Biochemist: This site mixes exposed hydrophobic and aromatic side chains with charges of both signs and open backbone groups. How does a binder cover the greasy parts without stranding the polar ones? The target is a flavodoxin-like domain-containing protein from Candidatus Peregrinibacteria, and the design is an 83-residue minibinder.

Target: MALLHVVYSTSTGHTEHVVDTLLPVLIRKDVTAEKQRAEAASAEDLLKGDVLLLACGTWNTGGSEGQLHPHMHALLTDRARAVDLNKKPCALIALGDSRYYYTARATEHLMKFVREHNGTMCVDPLILIGEPYGQEEKIAAWGQKLLAKVTPKQS

Starting binder: DSFVAQIIDAAEQVHEDIIKYAREHGKSLAAVEKFSKKRLAKLEKLRKQAKKAGDDAEARQELADKAMDVLYEFSHLHQKLRQ

Co-folded model of the target and the binder:
């Protein structure tokens, strides 16, 4: 039984909609998934499960454009600053709004965290621009790619 | 390849959002298309280069950075048009 541990940050419900669209795609007879709000997560929670999935919008946290959502920022840069993912497979979802200069730059910050904390990328990130309502097919298709990596025959 | 392609797809989506905004708000479509022509061609070139790069992590990262720059050029234009 493989477990995907999903940590996400959301204020307007957009990222939560993406996660809630994704979870049913990931839950199978031999694969399960759980979600946790970033503000409720400890550094040790990032070590839960067989795959870590981080989902986050792009915000102006700390006064600069193109940053992580405040709760994800606090988790990754402070509470989890010393965490070692020990080659844990990771998957990333980044949201951006095309109206803002550094659209979807959360992608860069999430990838930097995984790289600097000794994680691995098991699939390419999902980048969503604009309103997530209406993009459910894209989310589900990416979820199928992720599911395939969680249940591969290869070591 | 696939990561670079995702960034390119995002940049193209932002370009489409700009076109939609320009139509809805009476902005010059000709000016937007002039700004976009070279950048769309660069995205097409980057997509081809990403396929050729294969598993070369350094080349893939360089191409991803270039694709991100184009994405930000489009979102910057979009932000300016909305001011």
């Amino acid at each position: 039984m493989a477990l995907l541990h999903v940590v996400y940050s959301t204020s307007t419900g957009h990222t939560e909609h993406v996660v809630d669209t994704l979870l049913p795609v990931l839950i199978r007879k031999d694969v399960t998934a759980e979600k946790q709000r970033a503000e409720a997560a400890s550094a040790e929670d990032l070590l839960k499960g067989d795959v870590l999935l981080l989902a986050c919008g792009t915000w102006n946290t700390g006064g600069s454009e193109g940053q992580l959502h405040p709760h994800m920022h606090a988790l990754l840069t402070d509470r989890a600053r010393a965490v070692d993912l020990n080659k844990k497979p990771c998957a990333l979802i980044a949201l951006g709004d095309s109206r803002y200069y550094y659209t979807a730059r959360a992608t860069e910050h999430l990838m930097k965290f995984v790289r600097e904390h000794n994680g691995t990328m098991c699939v390419d990130p999902l980048i969503l621009i604009g309103e997530p309502y209406g993009q459910e097919e894209k989310i589900a298709a990416w979820g199928q790619k992720l599911l395939a990596k969680v249940t591969p025959k290869q070591s | 390849d696939s990561f670079v392609a995702q960034i390119i797809d995002a940049a193209e989506q932002v370009h489409e959002d700009i076109i939609k905004y320009a139509r809805e708000h009476g902005k010059s479509l000709a000016a937007v298309e002039k700004f976009s022509k070279k950048r769309l061609a660069k995205l097409e070139k980057l997509r081809k280069q990403a396929k050729k790069a294969g598993d070369d992590a350094e080349a893939r990262q360089e191409l991803a950075d270039k694709a991100m720059d184009v994405l930000y050029e489009f979102s910057h234009l979009h932000q300016k048009l909305r001011q």

Structural biologist: All the structures and outcomes here are computed, and none is measured. The binder lays its first and third helices across the target's Ser98 to Thr103 loop, the helix bearing Thr107, Glu108 and Met111, and the stretch from Asp124 to Ile129. Each step makes swaps in the binder and is compared with the parent sequence, the best design so far.

Biochemist: What does p.Asp17Glu + p.Arg60Leu + p.Leu71Gln + p.Tyr72His do?

Structural biologist: Predicted binding is far weaker, with no reliable placement of the binder. In the parent, Tyr72 rests against target Tyr101, Tyr102 and Arg105 and hydrogen-bonds to Glu108, while binder Asp17 bonds to target Ser98. Disturbing either could matter, but the swaps cannot be separated.

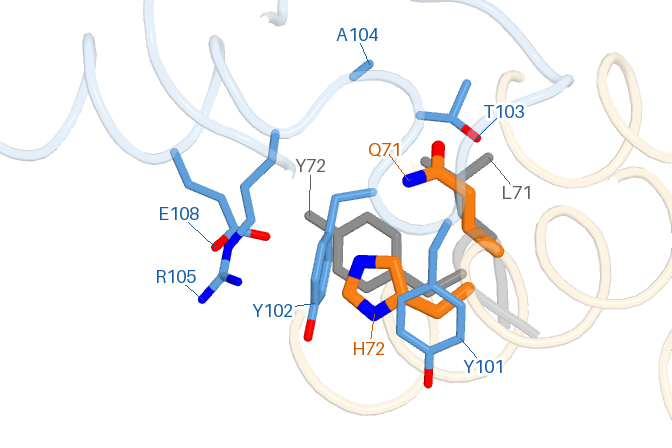
Swaps p.Tyr72His and p.Leu71Gln near target Tyr101, Tyr102, Arg105 and Glu108, with old side chains gray, new ones orange and target residues blue. In every panel, a dashed line is a polar contact in that particular model; some don't hold up in repeat predictions, and the text doesn't count them.

Biochemist: And p.Met68Phe?

Structural biologist: The predicted effect is strongly positive. Methionine lies against target Glu108 alone, whereas phenylalanine also reaches Thr107 and Ile127. The broad, rigid ring probably covers nonpolar surface that the flexible chain leaves open. This becomes the parent sequence.

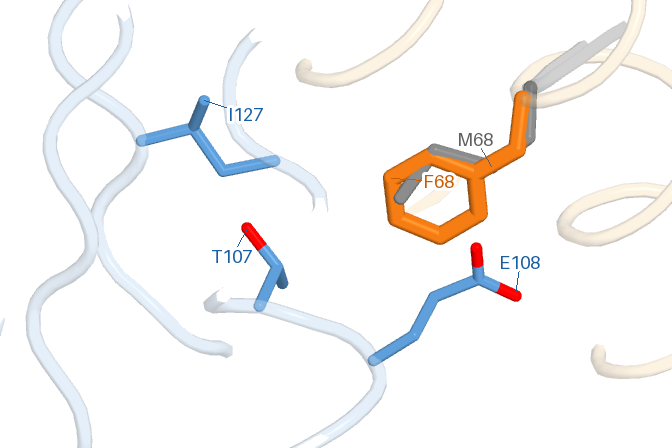
Swap p.Met68Phe with target Thr107, Glu108 and Ile127.

Biochemist: What about p.Asp1Glu + p.Ile7Leu + p.Gln13Met + p.Val14Ile?

Structural biologist: Predicted affinity is much lower. Binder Leu7 gains contact with target Ile127 and binder Ile14 with target Thr103, but Ala10 leaves target Ile129 and Ser75 loses its bond to the target's Tyr100 backbone. The altered helix may sit less well despite the added contacts.

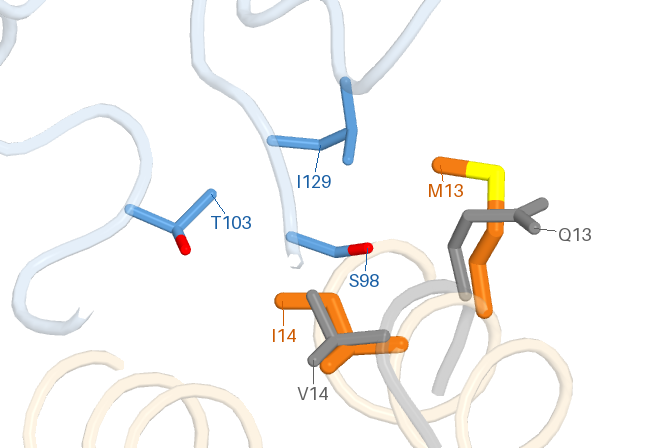
Swaps p.Val14Ile and p.Gln13Met with target Ser98, Thr103 and Ile129.

Biochemist: How does p.Asp1Glu + p.Gln6Leu + p.Tyr72Asp + p.Arg82His fare?

Structural biologist: The predicted effect is strongly negative, and the binding arrangement is uncertain. Aspartate at 72 would remove a ring and bring negative charge near target Glu108. Leucine cannot make Gln6's bonds to the backbone of target Pro125 and Ile127. Both are only suspects.

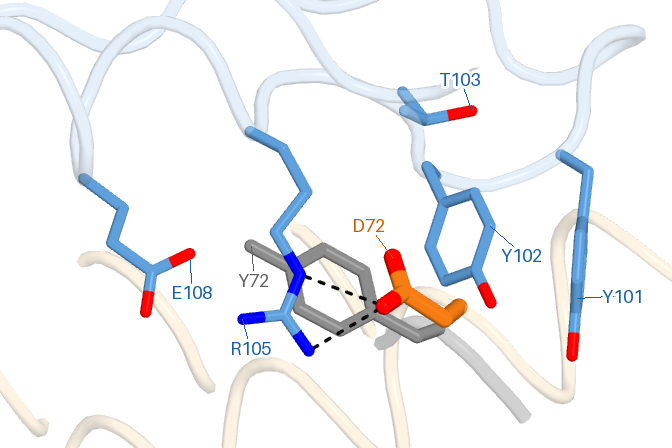
Swap p.Tyr72Asp with target Tyr101, Tyr102, Arg105 and Glu108.

Biochemist: Take p.Phe3Val + p.Val14Ile + p.Leu71Met + p.Tyr72Glu.

Structural biologist: Much weaker binding is predicted, again without a dependable complex. The parent's Phe3 covers target Thr107, Met111, Asp124 and Pro125. Shrinking it while turning Tyr72 into an acid plausibly undermines both helices' footing.

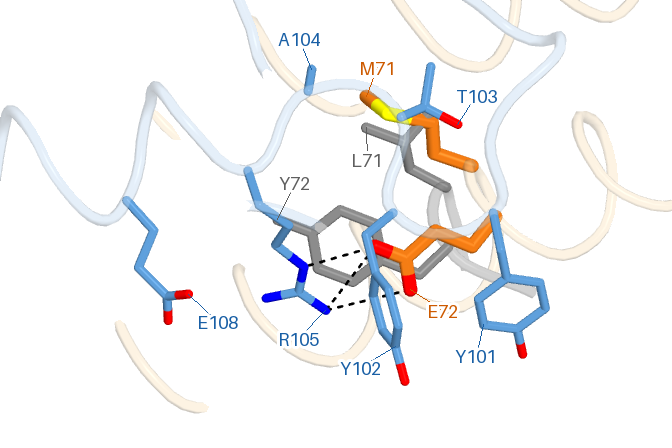
Swaps p.Tyr72Glu and p.Leu71Met near target Tyr101, Thr103, Arg105 and Glu108.

Biochemist: What happens with p.Phe68Trp + p.Leu71Arg + p.Tyr72Lys + p.Arg82Gln?

Structural biologist: Predicted affinity is far lower, and no trustworthy structure emerges. Lysine at 72 might pair with target Glu108, but it would also approach Arg105 and lacks tyrosine's flat face. Tryptophan may crowd Phe68's spot, though neither idea is tested alone.

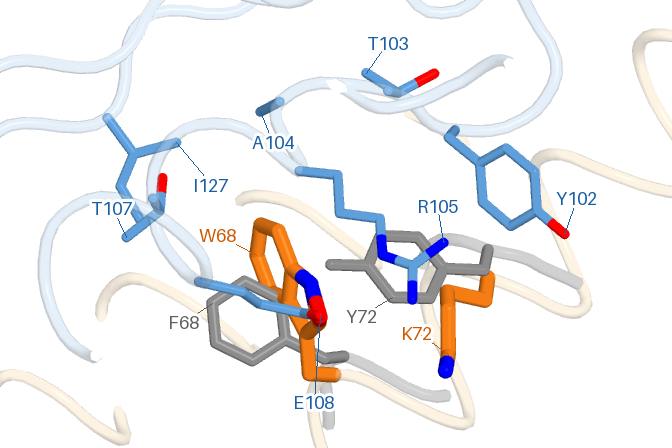
Swaps p.Phe68Trp and p.Tyr72Lys with target Arg105, Thr107, Glu108 and Ile127.

Biochemist: And adding a hydroxyl, p.Phe3Tyr?

Structural biologist: Predicted binding is weaker. The ring keeps the same target neighbours, but the residue's backbone hydrogen bond to target Asp124 disappears. Accommodating a polar tip near target Met111 and Pro125 may shift the start of the helix.

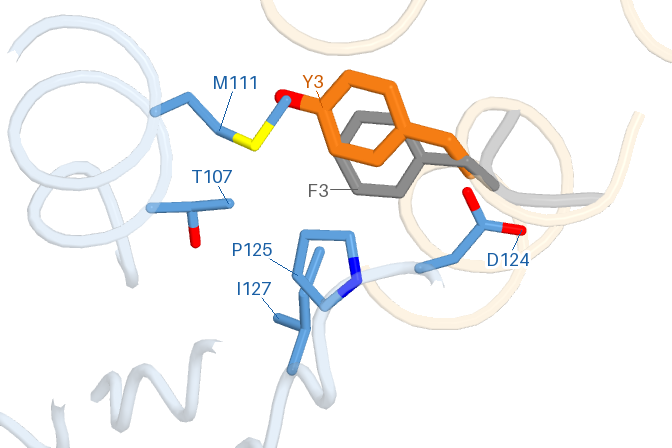
Swap p.Phe3Tyr with target Thr107, Met111, Asp124 and Pro125.

Biochemist: What of p.Phe3Trp + p.Gln13Met + p.His76Leu + p.Gln79His?

Structural biologist: The predicted effect is negative and large. Tryptophan preserves Phe3's contacts, but histidine loses Gln79's hydrogen bond to target Glu65. Binder Tyr72 also parts from target Tyr101, and Ser75 from the target's Tyr100 backbone. The trouble may lie along the third helix.

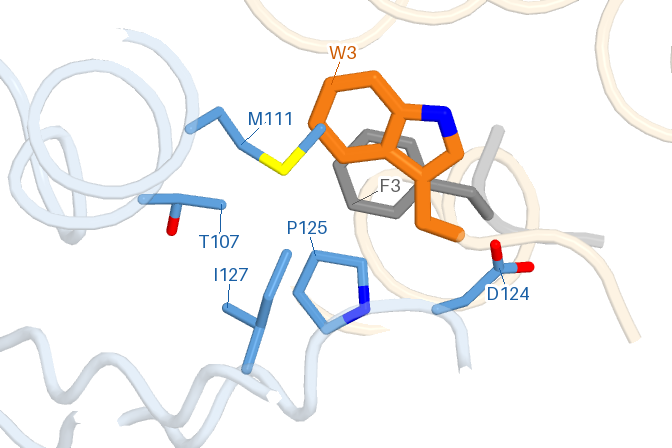
Swap p.Phe3Trp with target Thr107, Met111, Asp124 and Pro125.

Biochemist: How about p.Ser75Val?

Structural biologist: Predicted affinity is much lower, and this swap alone leaves the binder without a credible placement. Ser75 sits against target Thr103 and bonds to the backbone of Tyr100 and Tyr102. Branched valine probably needs more room than that close approach allows.

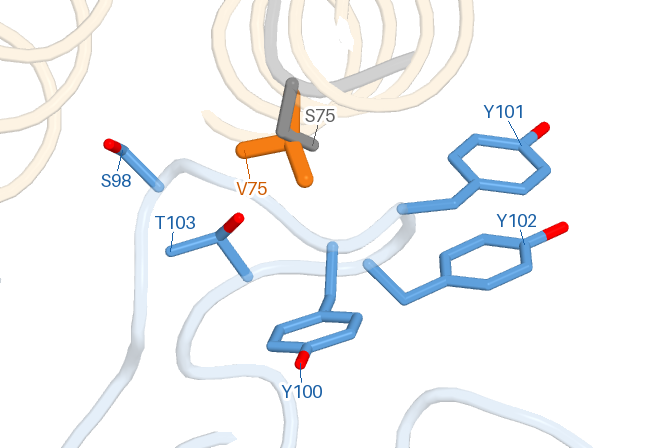
Swap p.Ser75Val, laid onto the parent's pose, with target Ser98, Tyr100, Tyr102 and Thr103.

Biochemist: What comes of p.Phe3Tyr + p.Arg60Glu + p.Phe68Leu + p.Gln79Glu?

Structural biologist: Far weaker binding is predicted. Binder Glu60 lands near target Asp124 and binder Glu79 near target Glu65, so like charges face each other. Leucine at 68 gives up target Thr107 and Ile127, and tyrosine at 3 is already unfavorable alone. Their shares are unknown.

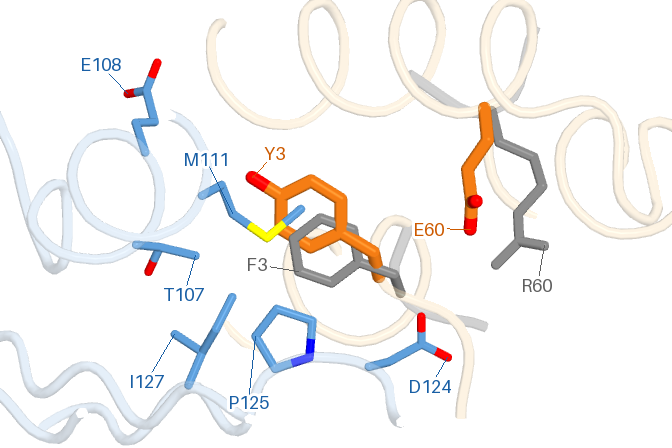
Swaps p.Phe3Tyr and p.Arg60Glu with target Thr107, Met111, Asp124 and Pro125.

Biochemist: And p.Phe3His?

Structural biologist: The predicted effect is negative. Histidine keeps target Met111, Pro125 and the backbone bond to Asp124, but leaves Thr107, and binder Gln6 loses its bonds to the target backbone, despite new contacts elsewhere. Together with tyrosine, this suggests that position 3 prefers a nonpolar side chain.

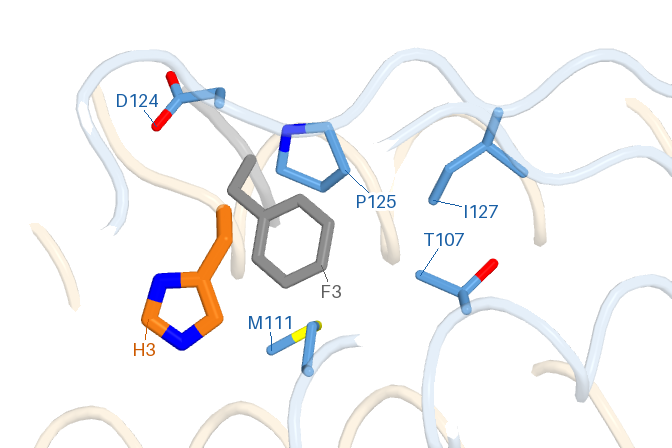
Swap p.Phe3His with target Thr107, Met111, Asp124 and Pro125.

Biochemist: What does p.Gln6Ile do?

Structural biologist: Predicted affinity is essentially unchanged. Glutamine's bonds to the backbone of target Pro125 and Ile127 vanish, and isoleucine leans against Asp124 and Ile127 instead. Packing may compensate, or the bonds may add little over those to water. The parent keeps Gln6.

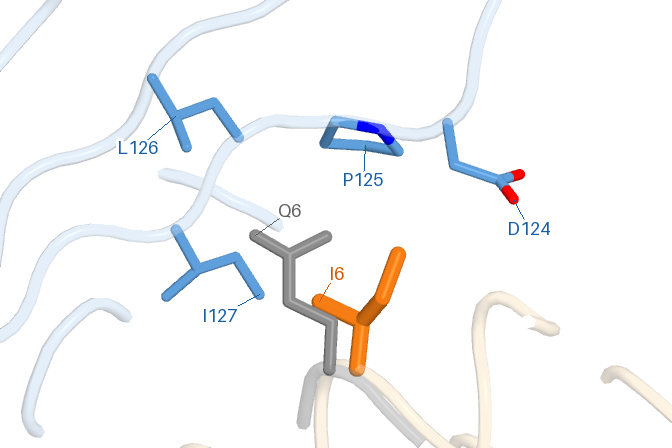
Swap p.Gln6Ile with target Asp124, Pro125, Leu126 and Ile127.

Biochemist: And p.Phe68Ser?

Structural biologist: Predicted binding is much weaker. Serine only grazes target Glu108 and reaches neither Thr107 nor Ile127. As with the methionine comparison, covering that surface seems to be what counts.

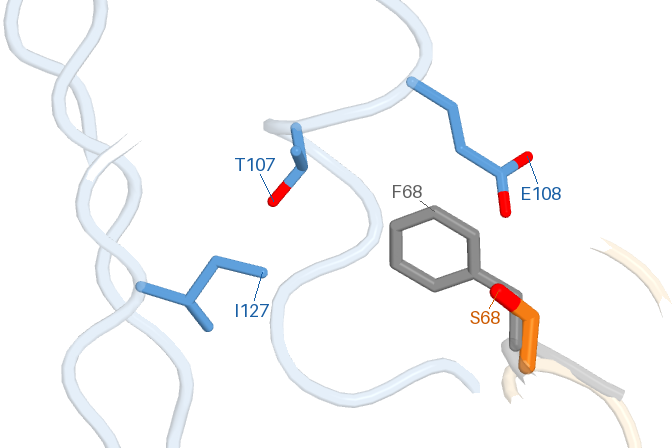
Swap p.Phe68Ser with target Thr107, Glu108 and Ile127.

Biochemist: What about p.Tyr72Ser?

Structural biologist: Here the predicted effect is strongly negative. Serine finds hydrogen bonds to target Arg105 and the Tyr101 backbone, but loses contact with Tyr102 and the bond to Glu108. New polar contacts apparently cannot replace a large ring that spans from loop to helix.

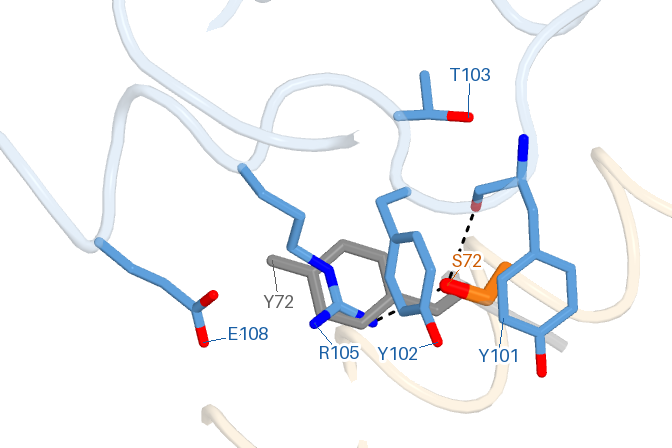
Swap p.Tyr72Ser with target Tyr101, Tyr102, Arg105 and Glu108.

Biochemist: How does p.Gln13Met + p.Arg60Leu + p.Phe68Ala + p.Tyr72Phe come out?

Structural biologist: Far lower affinity is predicted, with no convincing docked structure. Alanine removes the ring at 68, and phenylalanine removes the hydroxyl that Tyr72 offers target Glu108. Given the serine result at 68, the former could suffice, so this says little about the hydroxyl.

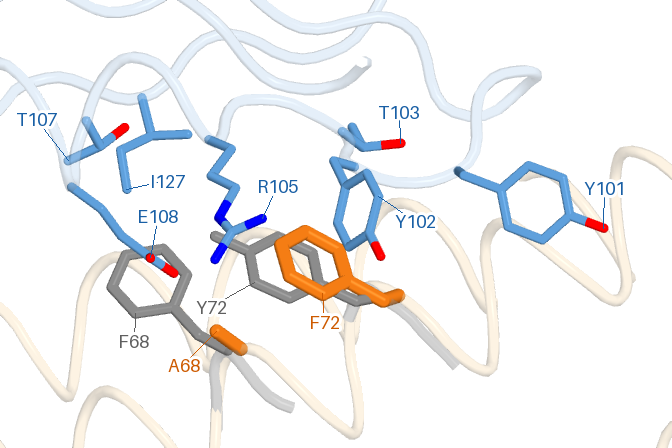
Swaps p.Tyr72Phe and p.Phe68Ala with target Tyr101, Arg105, Thr107, Glu108 and Ile127.

Biochemist: And p.Phe3Trp + p.Ala10Met + p.Phe68Asn + p.Ser75Tyr?

Structural biologist: Predicted binding is far weaker, and the binder's position is unresolved. Asparagine replaces the ring at 68, while larger residues take over from Ala10, beside target Ile129, and Ser75, beside the target loop. Lost coverage and crowding could both contribute.

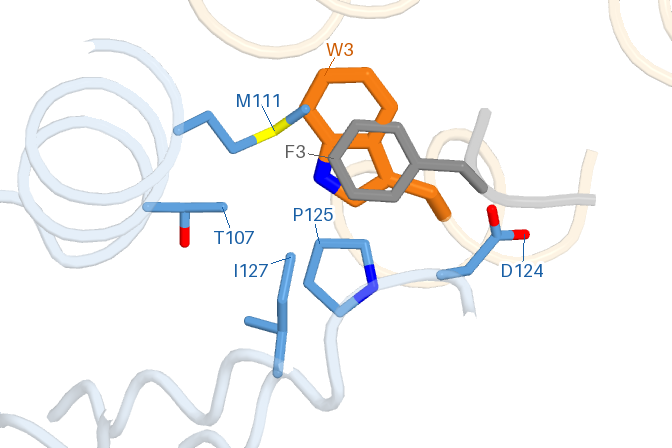
Swap p.Phe3Trp with target Thr107, Met111, Asp124, Pro125 and Ile127.

Biochemist: What happens with p.Ser2Gly + p.Phe3Leu + p.Gln6Asn + p.Ser75Gly?

Structural biologist: Predicted affinity is higher. Leu3 keeps target Met111, Pro125 and the backbone bond to Asp124, and Asn6 still bonds to the target's Pro125 backbone. Gly75 gives up serine's hydrogen bonds and only brushes the loop. Meanwhile, binder Val14 gains target Thr103, and Phe68 gains target Met111. Smaller side chains may let the helices settle closer, although no single swap can take the credit. All are carried into the new parent sequence.

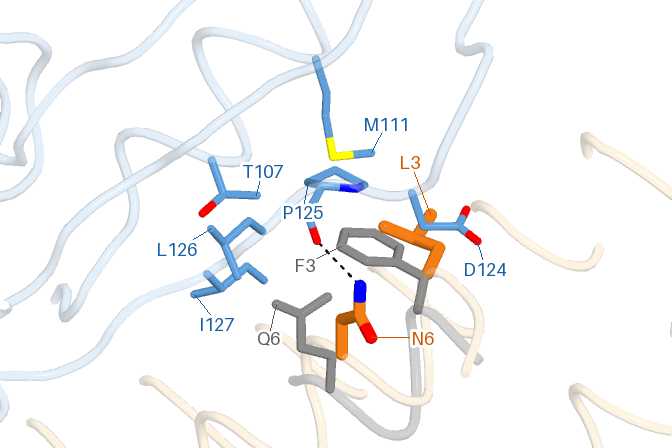
Swaps p.Phe3Leu and p.Gln6Asn with target Met111, Asp124, Pro125 and Ile127.

Biochemist: What about p.Asn6Asp + p.Ala10Val + p.Val14Ile + p.Tyr72Phe?

Structural biologist: The predicted effect is heavily negative. Asp6 loses the bond to target Pro125 and puts negative charge near Asp124. Phe72 retains tyrosine's packing but cannot bond to target Glu108. Val10 and Ile14 keep their positions' partners, so the polar changes are plausible causes, though not isolated.

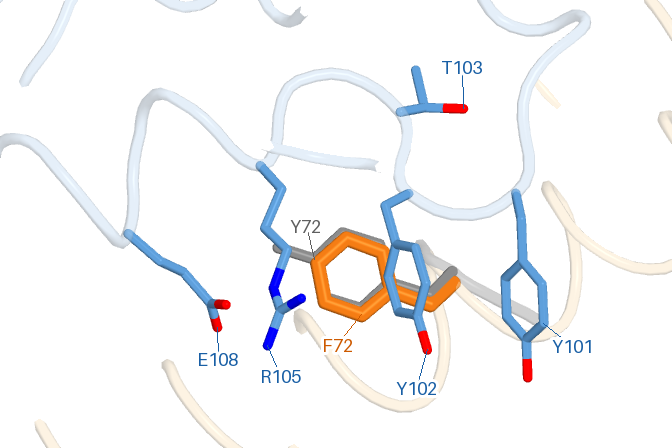
Swap p.Tyr72Phe with target Tyr101, Tyr102, Arg105 and Glu108.

Biochemist: And p.His78Gln?

Structural biologist: Weaker binding is predicted. Histidine hydrogen-bonds to target Ser98, including its backbone, and rests against Arg99. Glutamine merely touches Ser98. The rigid ring probably positions its polar atoms better for this loop.

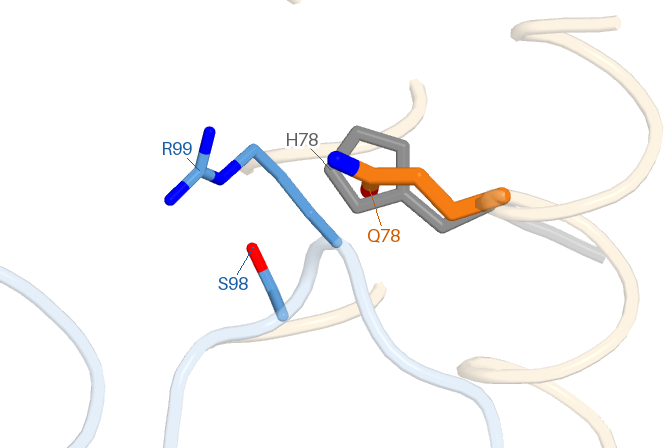
Swap p.His78Gln with target Ser98 and Arg99.

Biochemist: Which design is best overall?

Structural biologist: The one carrying p.Ser2Gly + p.Phe3Leu + p.Gln6Asn + p.Met68Phe + p.Ser75Gly. Its predicted binding is far stronger than the starting design's, and its interface is modelled with confidence.

Final binder: DGLVANIIDAAEQVHEDIIKYAREHGKSLAAVEKFSKKRLAKLEKLRKQAKKAGDDAEARQELADKAFDVLYEFGHLHQKLRQ

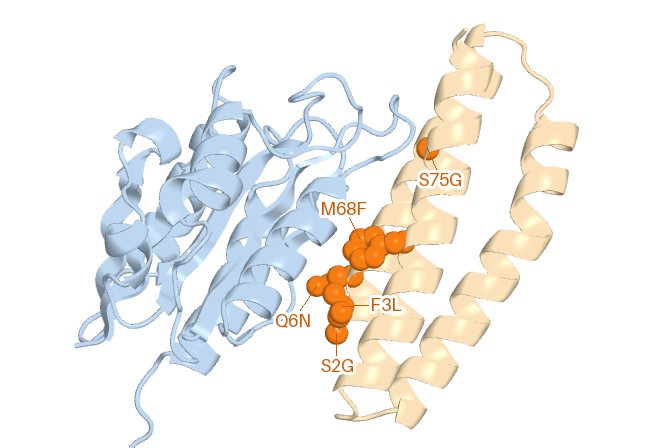
The whole final complex, with the target pale blue, the binder pale orange and side chains that differ from the start as orange spheres.

Biochemist: So what does this target want from a binder?

Structural biologist: The predictions favor aromatic rings at the heart of the third helix: Phe68 over target Thr107, Glu108 and Met111, and Tyr72 against target Tyr101, Tyr102 and Arg105, bonding to Glu108. Further along, they favor a very small residue at 75, glycine or serine, and histidine at 78 to engage target Ser98.

On the first helix, they favor a nonpolar residue at 3, leucine or phenylalanine, against target Met111 and Pro125. Position 6 is more tolerant, taking an amide or isoleucine. Binder Ala10, Gln13 and Val14 complete the packing, and Asp17, Gln79 and Asp1 pair with target Ser98, Glu65 and Lys145 respectively, though none is tested alone.

The predictions disfavor shrinking 68 or 72, adding bulk at 75 and placing polar rings at 3. New acids facing target Asp124 or Glu65 also look risky, but that evidence comes only from combined swaps.